The target is a DUF2511 domain-containing protein from Serratia. The site on it combines a set of strands, their neighbouring loops and a short stretch of helix.

Target sequence: MKKILTTVLLTALFFSPVSFAKPPQVIEKSEYKGQWPFSFKEGALQCIKGGAFVLDYDSGKMYALTGLARSIASRVGALPLEPDSEVWLDDPNDPGSKISLSNMTSKALALCDE

The binder is an antibody Fv, and its starting sequence is: VH: QVQLQESGPGLVKPSETLSLTCTVSGFSITSDDLHWVRQAPGKGLEWLGVIGPDGDTFYNTPFTSRLTISVDTSKNQFSLKLSSVTAADTAVYYCARGDPSQLAHWGQGTLVTVSS VL: EIVLTQSPDFQSVTPKEKVTITCRASQSVYNSLHWYQQKPDQSPKLLIKHVFILDSGIPSRFSGSGSGTDFTLTINSLEAEDAATYYCQQSYDDPFTFGQGTKLEIK

Folding the sequences together gives this model.
């Protein structure tokens, strides 16, 4: 955290008049309160250009969580997250539905500064 | 088993169009980002561009007016066309599969020489 | 465009020694930094994704660290087969860019 803050400050002085997103937030199934929606157990939430994303630490793949994120996914090396994806788990308590992404998406969007 | 293989002419005359095809197997060409990267002799890697699963293309800035990347899903192939070539375009050309942030699988590369 | 600057450009090293290669980005790329190995006359091979995640089949002597703008590739006990050129690459923003490369040779 201290290194990241120092780096961002130096970068902002040289390269950008605009705000940068907050650092990625690690997420872990073992620490999550609520219903965990992913097939992987550890990853990171992040905001890129106003879009919400999640990185799967097992595969190294990043997935778009919002419509804006989906529209820019190829530019930032991310995939759309489709309902038939094995990464997005079915809800065992509601057959035919997927586990909600709303809490994860809100957490990732909180990183966007804007 | 994922495989990519570049093919095309090894020699192209100045001012003409360099045209390469990448044939892929072991994955659906419509499910992944597909990249072209080149390497001039004795030099480093230069990213040229990408075509995404939805057909959107993004090119490195110096190439935006000369580069076209396209897909033929029926043949499981994607291609590169680089117009108005000069000797500076002499390089080994690689196709690569994005995963999708990183380039996880690479073709063997093909040398294209631009010479009279 | 995000410029990646590697150091050193070239290093001659003794087998079994620890080697470090650095990559510095012109602006934060957060954790969107990857490492490749390229042996002479071969295509690049992915080593490390997202700073520290080893690609499948990569020996554990390879490791990555860093964040933001400063990143390091470490080879903890160099093997003769590790003689190669190493590249960092960022995927935080288009265009994707590579560092200029670091060539390792074995003494």
């Amino acid at each position: 955290m201290k290194k990241i803050l120092t780096t961002v400050l130096l970068t902002a002085l040289f390269f950008s008049p605009v705000s940068f997103a907050k650092p990625p937030q690690v997420i872990e199934k073992s620490e999550y309160k609520g219903q965990w929606p992913f097939s992987f157990k550890e990853g990171a939430l992040q905001c890129i250009k106003g879009g919400a994303f999640v990185l799967d630490y097992d595969s190294g793949k990043m997935y778009a969580l919002t419509g804006l994120a989906r529209s820019i996914a190829s530019r930032v090396g991310a995939l759309p997250l489709e309902p038939d994806s094995e990464v997005w788990l079915d809800d065992p308590n509601d057959p035919g539905s997927k586990i909600s992404l709303s809490n994860m998406t809100s957490k990732a969007l909180a990183l966007c500064d804007e | 088993q994922v495989q990519l293989q570049e093919s095309g002419p090894g020699l192209v005359k100045p001012s003409e169009t360099l045209s390469l095809t990448c044939t892929v197997s072991g994955f659906s060409i419509t499910s992944d980002d597909l990249h072209w990267v080149r390497q001039a002799p004795g030099k480093g890697l230069e990213w040229l561009g990408v075509i995404g699963p939805d057909g959107d293309t993004f090119y490195n800035t110096p190439f935006t007016s000369r580069l076209t990347i396209s897909v033929d899903t029926s043949k499981n192939q994607f291609s590169l066309k680089l117009s108005s070539v000069t000797a500076a375009d002499t390089a080994v050309y690689y196709c690569a599969r994005g995963d999708p942030s990183q380039l996880a699988h690479w073709g063997q590369g093909t040398l294209v020489t631009v010479s009279s | 465009e995000i410029v990646l600057t590697q150091s050193p450009d070239f290093q001659s090293v003794t087998p079994k020694e620890k080697v470090t290669i650095t990559c510095r980005a012109s602006q934060s790329v957060y954790n969107s930094l990857h490492w490749y190995q390229q042996k002479p006359d071969q295509s690049p091979k992915l080593l490390i994704k997202h700073v520290f995640i080893l690609d499948s089949g990569i020996p554990s002597r390879f490791s990555g660290s860093g964040s933001g703008t400063d990143f390091t590739l470490t080879i903890n006990s160099l093997e003769a087969e590790d003689a190669a050129t190493y590249y960092c690459q960022q995927s935080y923003d288009d265009p994707f860019t590579f560092g200029q490369g670091t060539k390792l040779e074995i003494k």

On the target, the strands contribute Q46, I48, L55 and G60 to Y63, and the helix contributes S74 to V76. The loops supply A21 to P24, K49, Y57 to S59 and G77 to P80. Binder residues are marked HC or LC for the heavy or light chain, and are numbered sequentially along each chain rather than by an antibody scheme. Each trial is compared with the parent, the best design up to that point. All structures and binding effects here are computed, and none is measured.

In the first trial, the LC H50G and LC I53Y variant shows far poorer predicted binding. Both positions lie in CDR-L2. In the parent, the histidine rests against target L55 and G60 and hydrogen-bonds to the G60 backbone, while the isoleucine meets target Y57. Glycine removes a side chain and tyrosine adds bulk close by, but the variant cannot be placed reliably, and either mutation could be responsible.

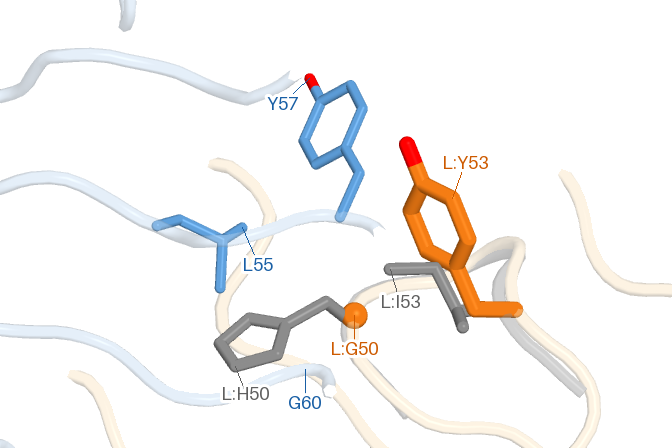
LC H50G and LC I53Y are laid onto the parent's pose near target L55, Y57 and G60, with old side chains gray, new ones orange and target residues blue. These views use one predicted model apiece and draw its polar contacts as dashes; the description keeps to bonds found in a majority of the models.

Basically, LC D94N pushes predicted binding downward. This CDR-L3 aspartate only grazes target R75, and the variant has no dependable model, so the contacts explain little. Since asparagine keeps the shape and drops the charge, a longer-range attraction to basic target residues may be involved.

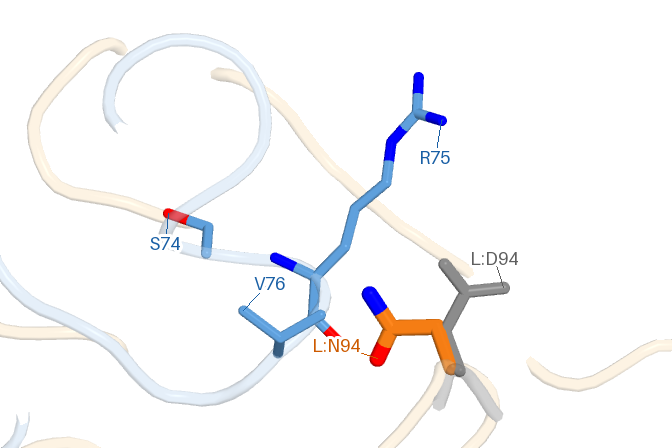
LC D94N is overlaid on the parent's pose beside target S74, R75 and V76.

The paired substitutions LC S32T and LC D93Q reduce computed affinity for the target. The CDR-L1 serine just brushes target Q46, whereas the CDR-L3 aspartate forms a salt bridge with target K49. Glutamine cannot keep that charge pair, which is a plausible cause, although the variant's placement is uncertain and the threonine may contribute too.

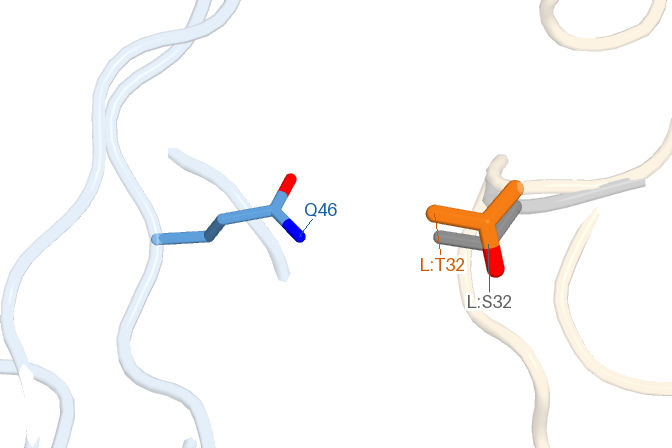
LC S32T is superimposed on the parent's pose next to target Q46.

Against the target, the HC S101D form is predicted to perform far worse than the parent. This CDR-H3 serine makes a backbone-to-backbone hydrogen bond with target G77. Aspartate could in principle do the same, so the trouble may be its charge or extra size so near the target's main chain. No trustworthy complex emerges to check this.

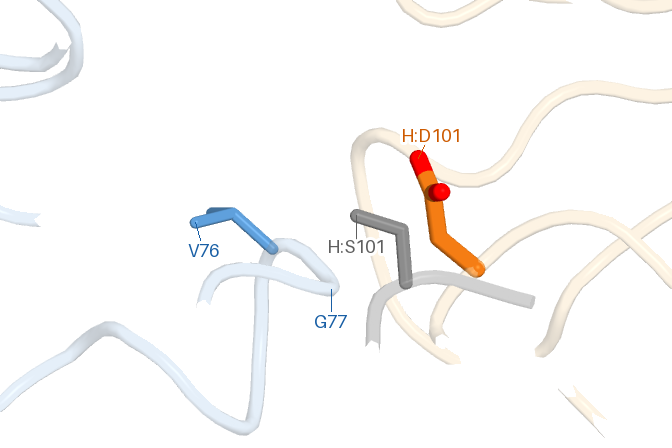
HC S101D is shown with target V76 and G77.

Following LC F52N, the Fv is expected to bind the target much more weakly. The parent's CDR-L2 phenylalanine lies against target Y57, and the variant finds no well-defined pose. A small polar amide is probably a poor replacement for a broad ring beside a tyrosine.

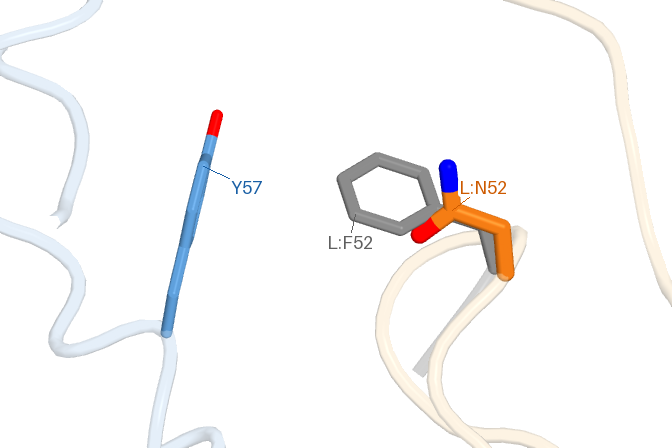
LC F52N is laid onto the parent's pose beside target Y57.

The HC P100W and LC Y30W variant shows far better predicted binding. In CDR-H3, the proline sits against target G77, A78 and L79. The tryptophan keeps L79, reaches K61 and Y63, and makes a main-chain hydrogen bond with the backbone of target M62. Unlike proline, it offers both a large flat surface and a backbone NH. In CDR-L1, the new tryptophan still covers target P23 and P24 but gives up the tyrosine's hydrogen bond to the target A21 backbone.

Elsewhere, HC P53 now touches target L79, LC H50 touches target M62 and LC S91 touches target V76, while HC S101 loses its bond to target G77. The larger change in contacts is at HC 100, but this trial cannot divide the credit. Both mutations go forward in the new parent.

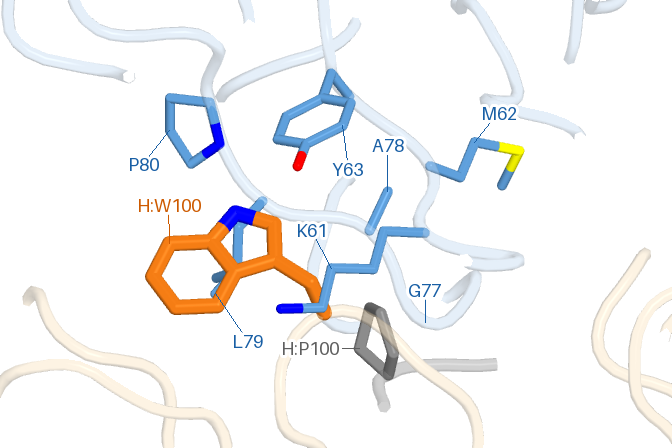
HC P100W is shown among target K61 to Y63 and G77 to P80.

Taken together, LC I53L and LC S91F push modelled binding sharply downward. In the parent, the isoleucine fits against target Y57 and G60, and the CDR-L3 serine against target V76. Leucine shifts a branch point, and phenylalanine puts a ring where a very small residue already reaches the target. Crowding is a reasonable guess, but there is no reliable structure and neither mutation is tested alone.

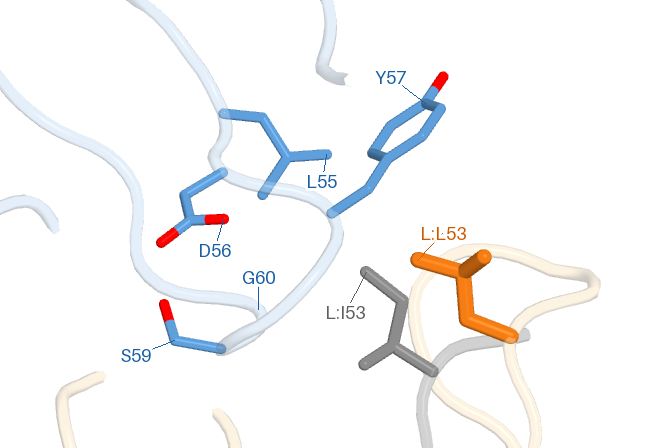
LC I53L is shown with target L55, D56, Y57, S59 and G60.

The LC S32N substitution enhances predicted affinity for the target. Where serine hardly reaches target Q46, asparagine hydrogen-bonds to it, and neighbouring LC N31 gains a contact with target P24. The longer side chain seems to span the gap, and its amide suits a glutamine because both can donate and accept hydrogen bonds. LC S32N joins the parent.

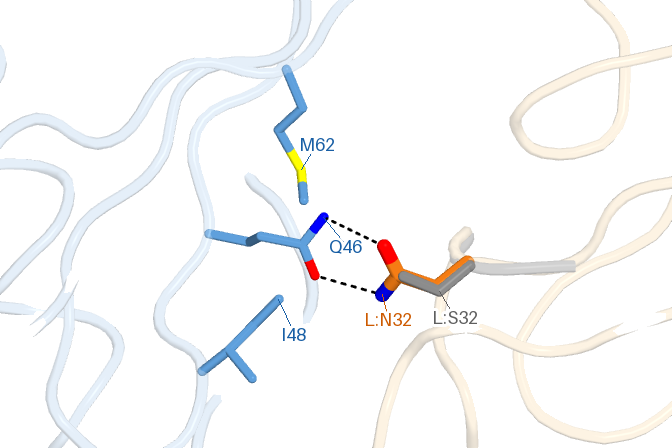
LC S32N is shown with target Q46, I48 and M62.

In the prediction, the LC W30M form performs far worse against the target than the parent. The tryptophan spreads over target K22, P23 and P24, while the methionine variant cannot be positioned with confidence. Prolines stack well on aromatic faces, which both tyrosine and tryptophan provide here, so a flexible hydrophobic chain is probably not enough.

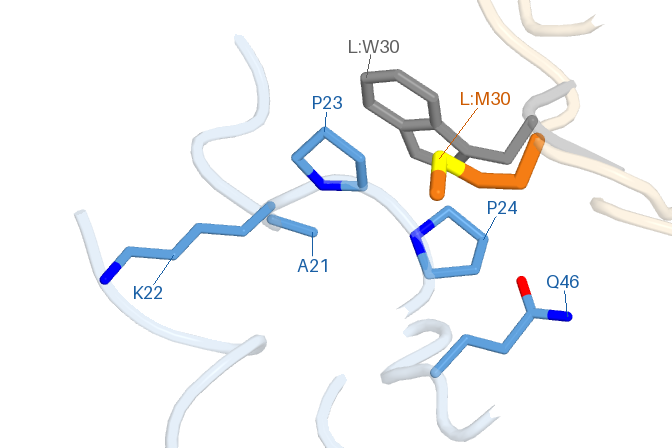
LC W30M is overlaid on the parent's pose near target A21 to P24 and Q46.

Following HC D99N, the Fv is predicted to bind much more weakly. The CDR-H3 aspartate forms a salt bridge with target K61, whereas asparagine holds no stable contact. HC D33 also lets go of target S74 and HC P53 of target L79, though HC S101 returns to target G77. With the shape nearly unchanged, the missing charge is the likely cause.

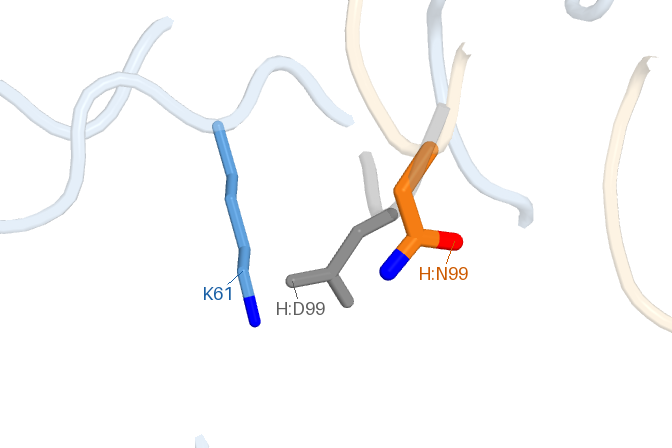
HC D99N is shown with target K61.

The HC F58Y variant shows essentially unchanged computed binding. Either ring at this CDR-H2 position lies against target S74 and R75. The hydroxyl adds a hydrogen bond to the backbone of target S71, while LC D94 loses a salt bridge that it makes with target K49 in the parent. These changes may cancel, or both may count for little. The parent keeps its phenylalanine.

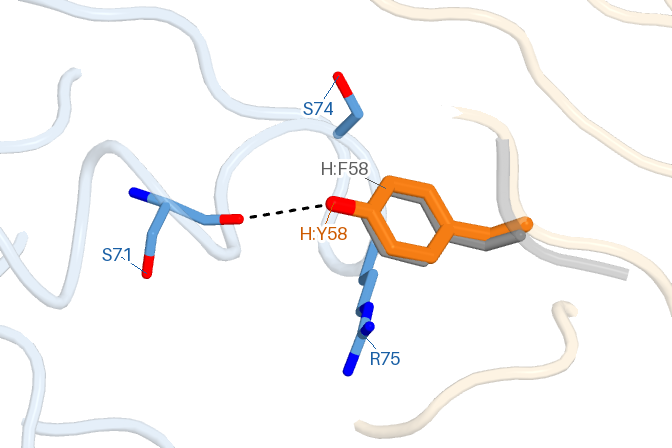
HC F58Y is shown with target S71, S74 and R75.

Basically, HC D99Y drives predicted binding far downward. Tyrosine cannot replace the salt bridge to target K61, and the variant has no convincing pose. A similarly sized amide and a bulky ring have now both done poorly, which strengthens the inference that this position needs its negative charge.

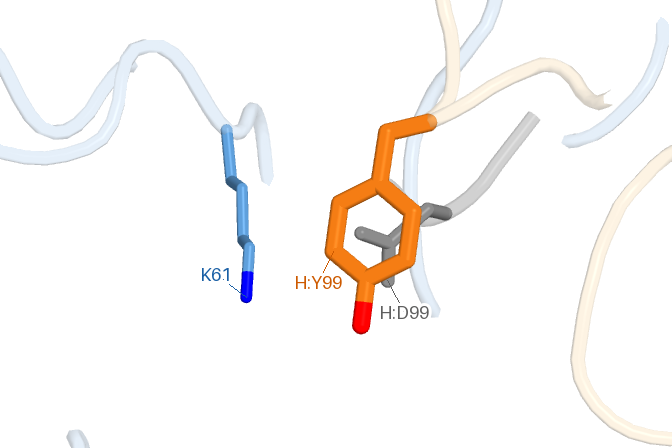
HC D99Y is shown with target K61.

The LC F96D substitution greatly reduces modelled affinity for the target. The CDR-L3 phenylalanine covers target R75 and V76 on the helix, whereas aspartate only skims R75. LC D94 gains a salt bridge to that arginine, but HC D99 loses its bridge to target K61, HC D33 its hydrogen bond to target S74, and HC P53 its contact with target L79. The ring's nonpolar packing appears to help seat the whole Fv, and a nearby arginine is not reason enough for an acid.

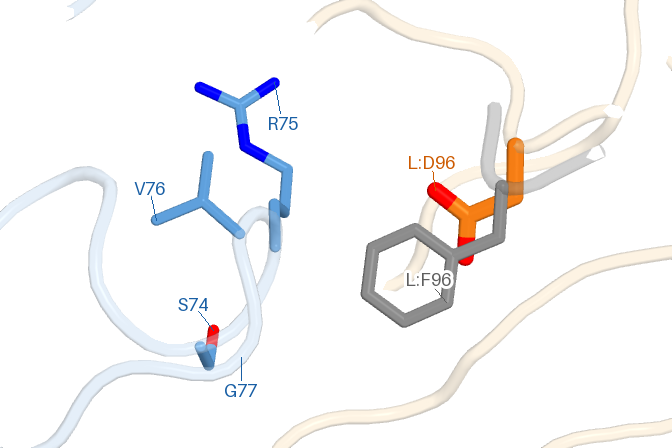
LC F96D is shown with target S74 to G77.

Against the target, the HC W100Y form is predicted to perform better than the parent. Tyrosine keeps the tryptophan's contacts with target K61, Y63 and L79 and its backbone bond to target M62. Next door, HC S101 gains a hydrogen bond to the backbone of target G60. The residue's own contacts do not explain the improvement, though the smaller ring may let the loop settle more comfortably. HC Y100 is carried forward.

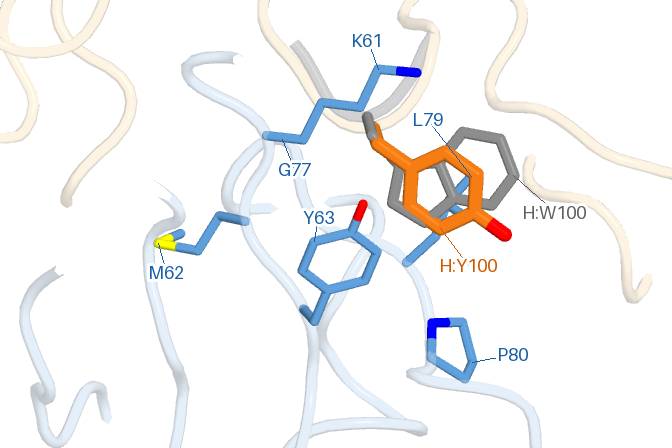
HC W100Y is shown among target K61 to Y63, G77, L79 and P80.

Following HC D33H, the Fv is expected to hold the target far more weakly. The CDR-H1 aspartate hydrogen-bonds to target S74 and nestles against S74 and L79. Histidine merely touches S74, and across the interface LC K49 loses its packing against target G60 and LC S91 against target V76. A larger side chain without the negative charge may shift how the Fv sits.

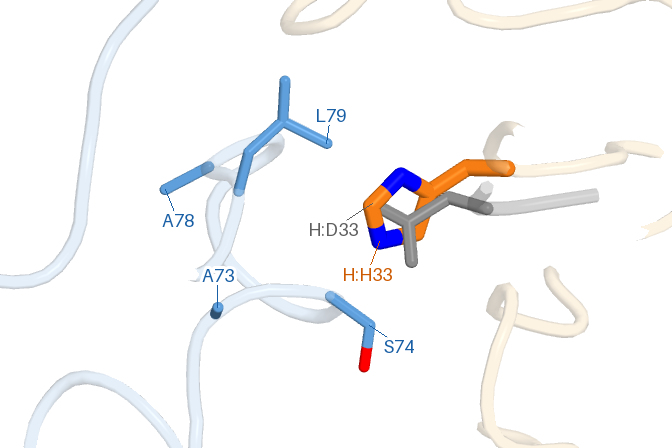
HC D33H is shown with target A73, S74, A78 and L79.

The HC Y100P variant shows poorer predicted binding. Restoring the starting proline keeps target K61 and L79 in reach, but exchanges Y63 and the M62 backbone bond for G77 and A78. HC S101 switches from target G60 back to G77, HC Q102 bonds to the G60 backbone instead, and HC P53 and LC N31 lose target L79 and P24 respectively. This trial isolates HC 100, and suggests that the ring and its backbone pairing are worth more than the arrangement proline supports.

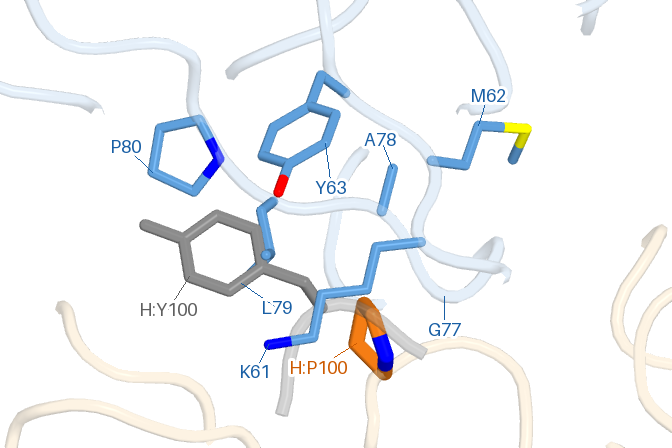
HC Y100P is shown among target K61 to Y63 and G77 to P80.

In combination, HC D33H and HC Y100P push computed binding steeply downward. Proline again lies on target G77, A78 and L79, with the same changes around it, and this time misses K61 as well as M62 and Y63. Histidine loses target L79 but does hydrogen-bond to target S74. The drop is still larger than with proline alone, so that bond is unlikely to be all the aspartate provides.

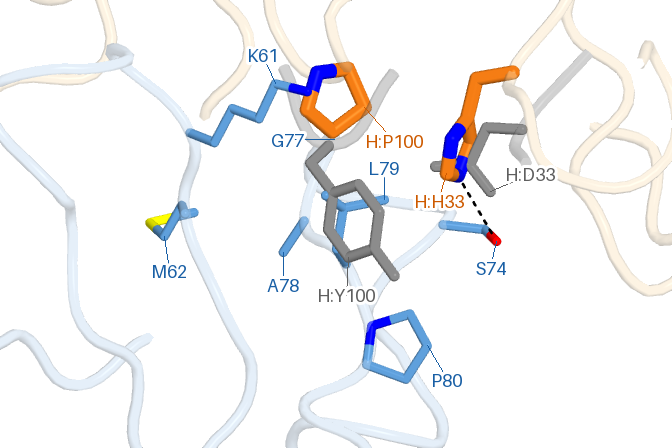
HC D33H and HC Y100P are shown with target K61, M62, S74 and G77 to P80.

The HC Y100P and LC N31I substitutions together reduce predicted affinity for the target. Proline once more gives up target Y63 and the M62 backbone bond. In CDR-L1, isoleucine touches target P24 and Q46 but cannot make the asparagine's hydrogen bond to Q46. Contacts also lapse between HC P53 and target L79, LC H50 and target M62, and LC S91 and target V76. The outcome resembles that of proline alone, leaving the isoleucine's own effect unclear.

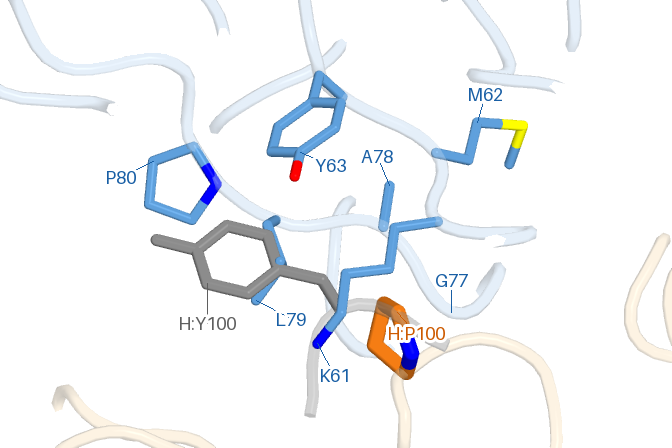
HC Y100P is shown with target K61, M62, Y63 and G77 to P80.

The best design of the series differs from the start by HC P100Y, LC Y30W and LC S32N. It is predicted to bind far better than the starting Fv, and its interface is modelled with confidence.

Final sequence: VH: QVQLQESGPGLVKPSETLSLTCTVSGFSITSDDLHWVRQAPGKGLEWLGVIGPDGDTFYNTPFTSRLTISVDTSKNQFSLKLSSVTAADTAVYYCARGDYSQLAHWGQGTLVTVSS VL: EIVLTQSPDFQSVTPKEKVTITCRASQSVWNNLHWYQQKPDQSPKLLIKHVFILDSGIPSRFSGSGSGTDFTLTINSLEAEDAATYYCQQSYDDPFTFGQGTKLEIK

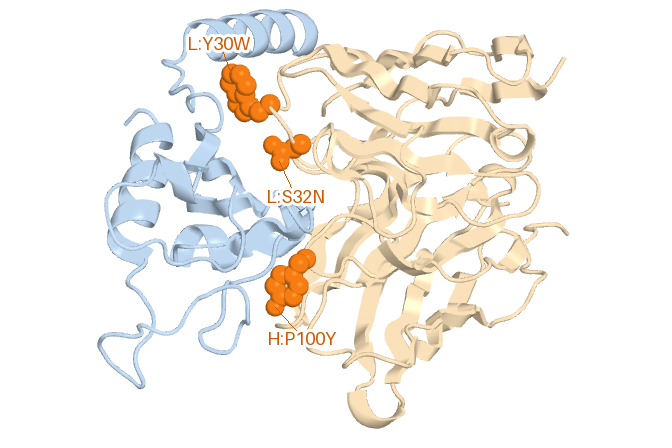
The whole final complex is shown with the target pale blue, the binder pale orange and the side chains that differ from the start as orange spheres.

For this target, the predictions favor a CDR-H3 that engages the strand from K61 to Y63. That means aspartate at HC 99 for target K61, and an aromatic residue at HC 100 whose backbone pairs with target M62, with tyrosine ahead of both tryptophan and proline. At the target's helix they favor aspartate at HC 33 against S74, phenylalanine at LC 96 over R75 and V76, and either phenylalanine or tyrosine at HC 58.

Elsewhere on the light chain, they favor an aromatic face at LC 30 for target P23 and P24, asparagine at LC 32 for target Q46, phenylalanine at LC 52 for target Y57, and aspartate at LC 94 near target K49 and R75. Keeping LC H50, I53, S91 and D93 also looks prudent, although that evidence comes only from paired mutations. The changes to avoid, by these predictions, are neutralizing the interface acids, replacing the contacting aromatic rings with non-aromatic side chains, and introducing aspartate at HC 101 or LC 96.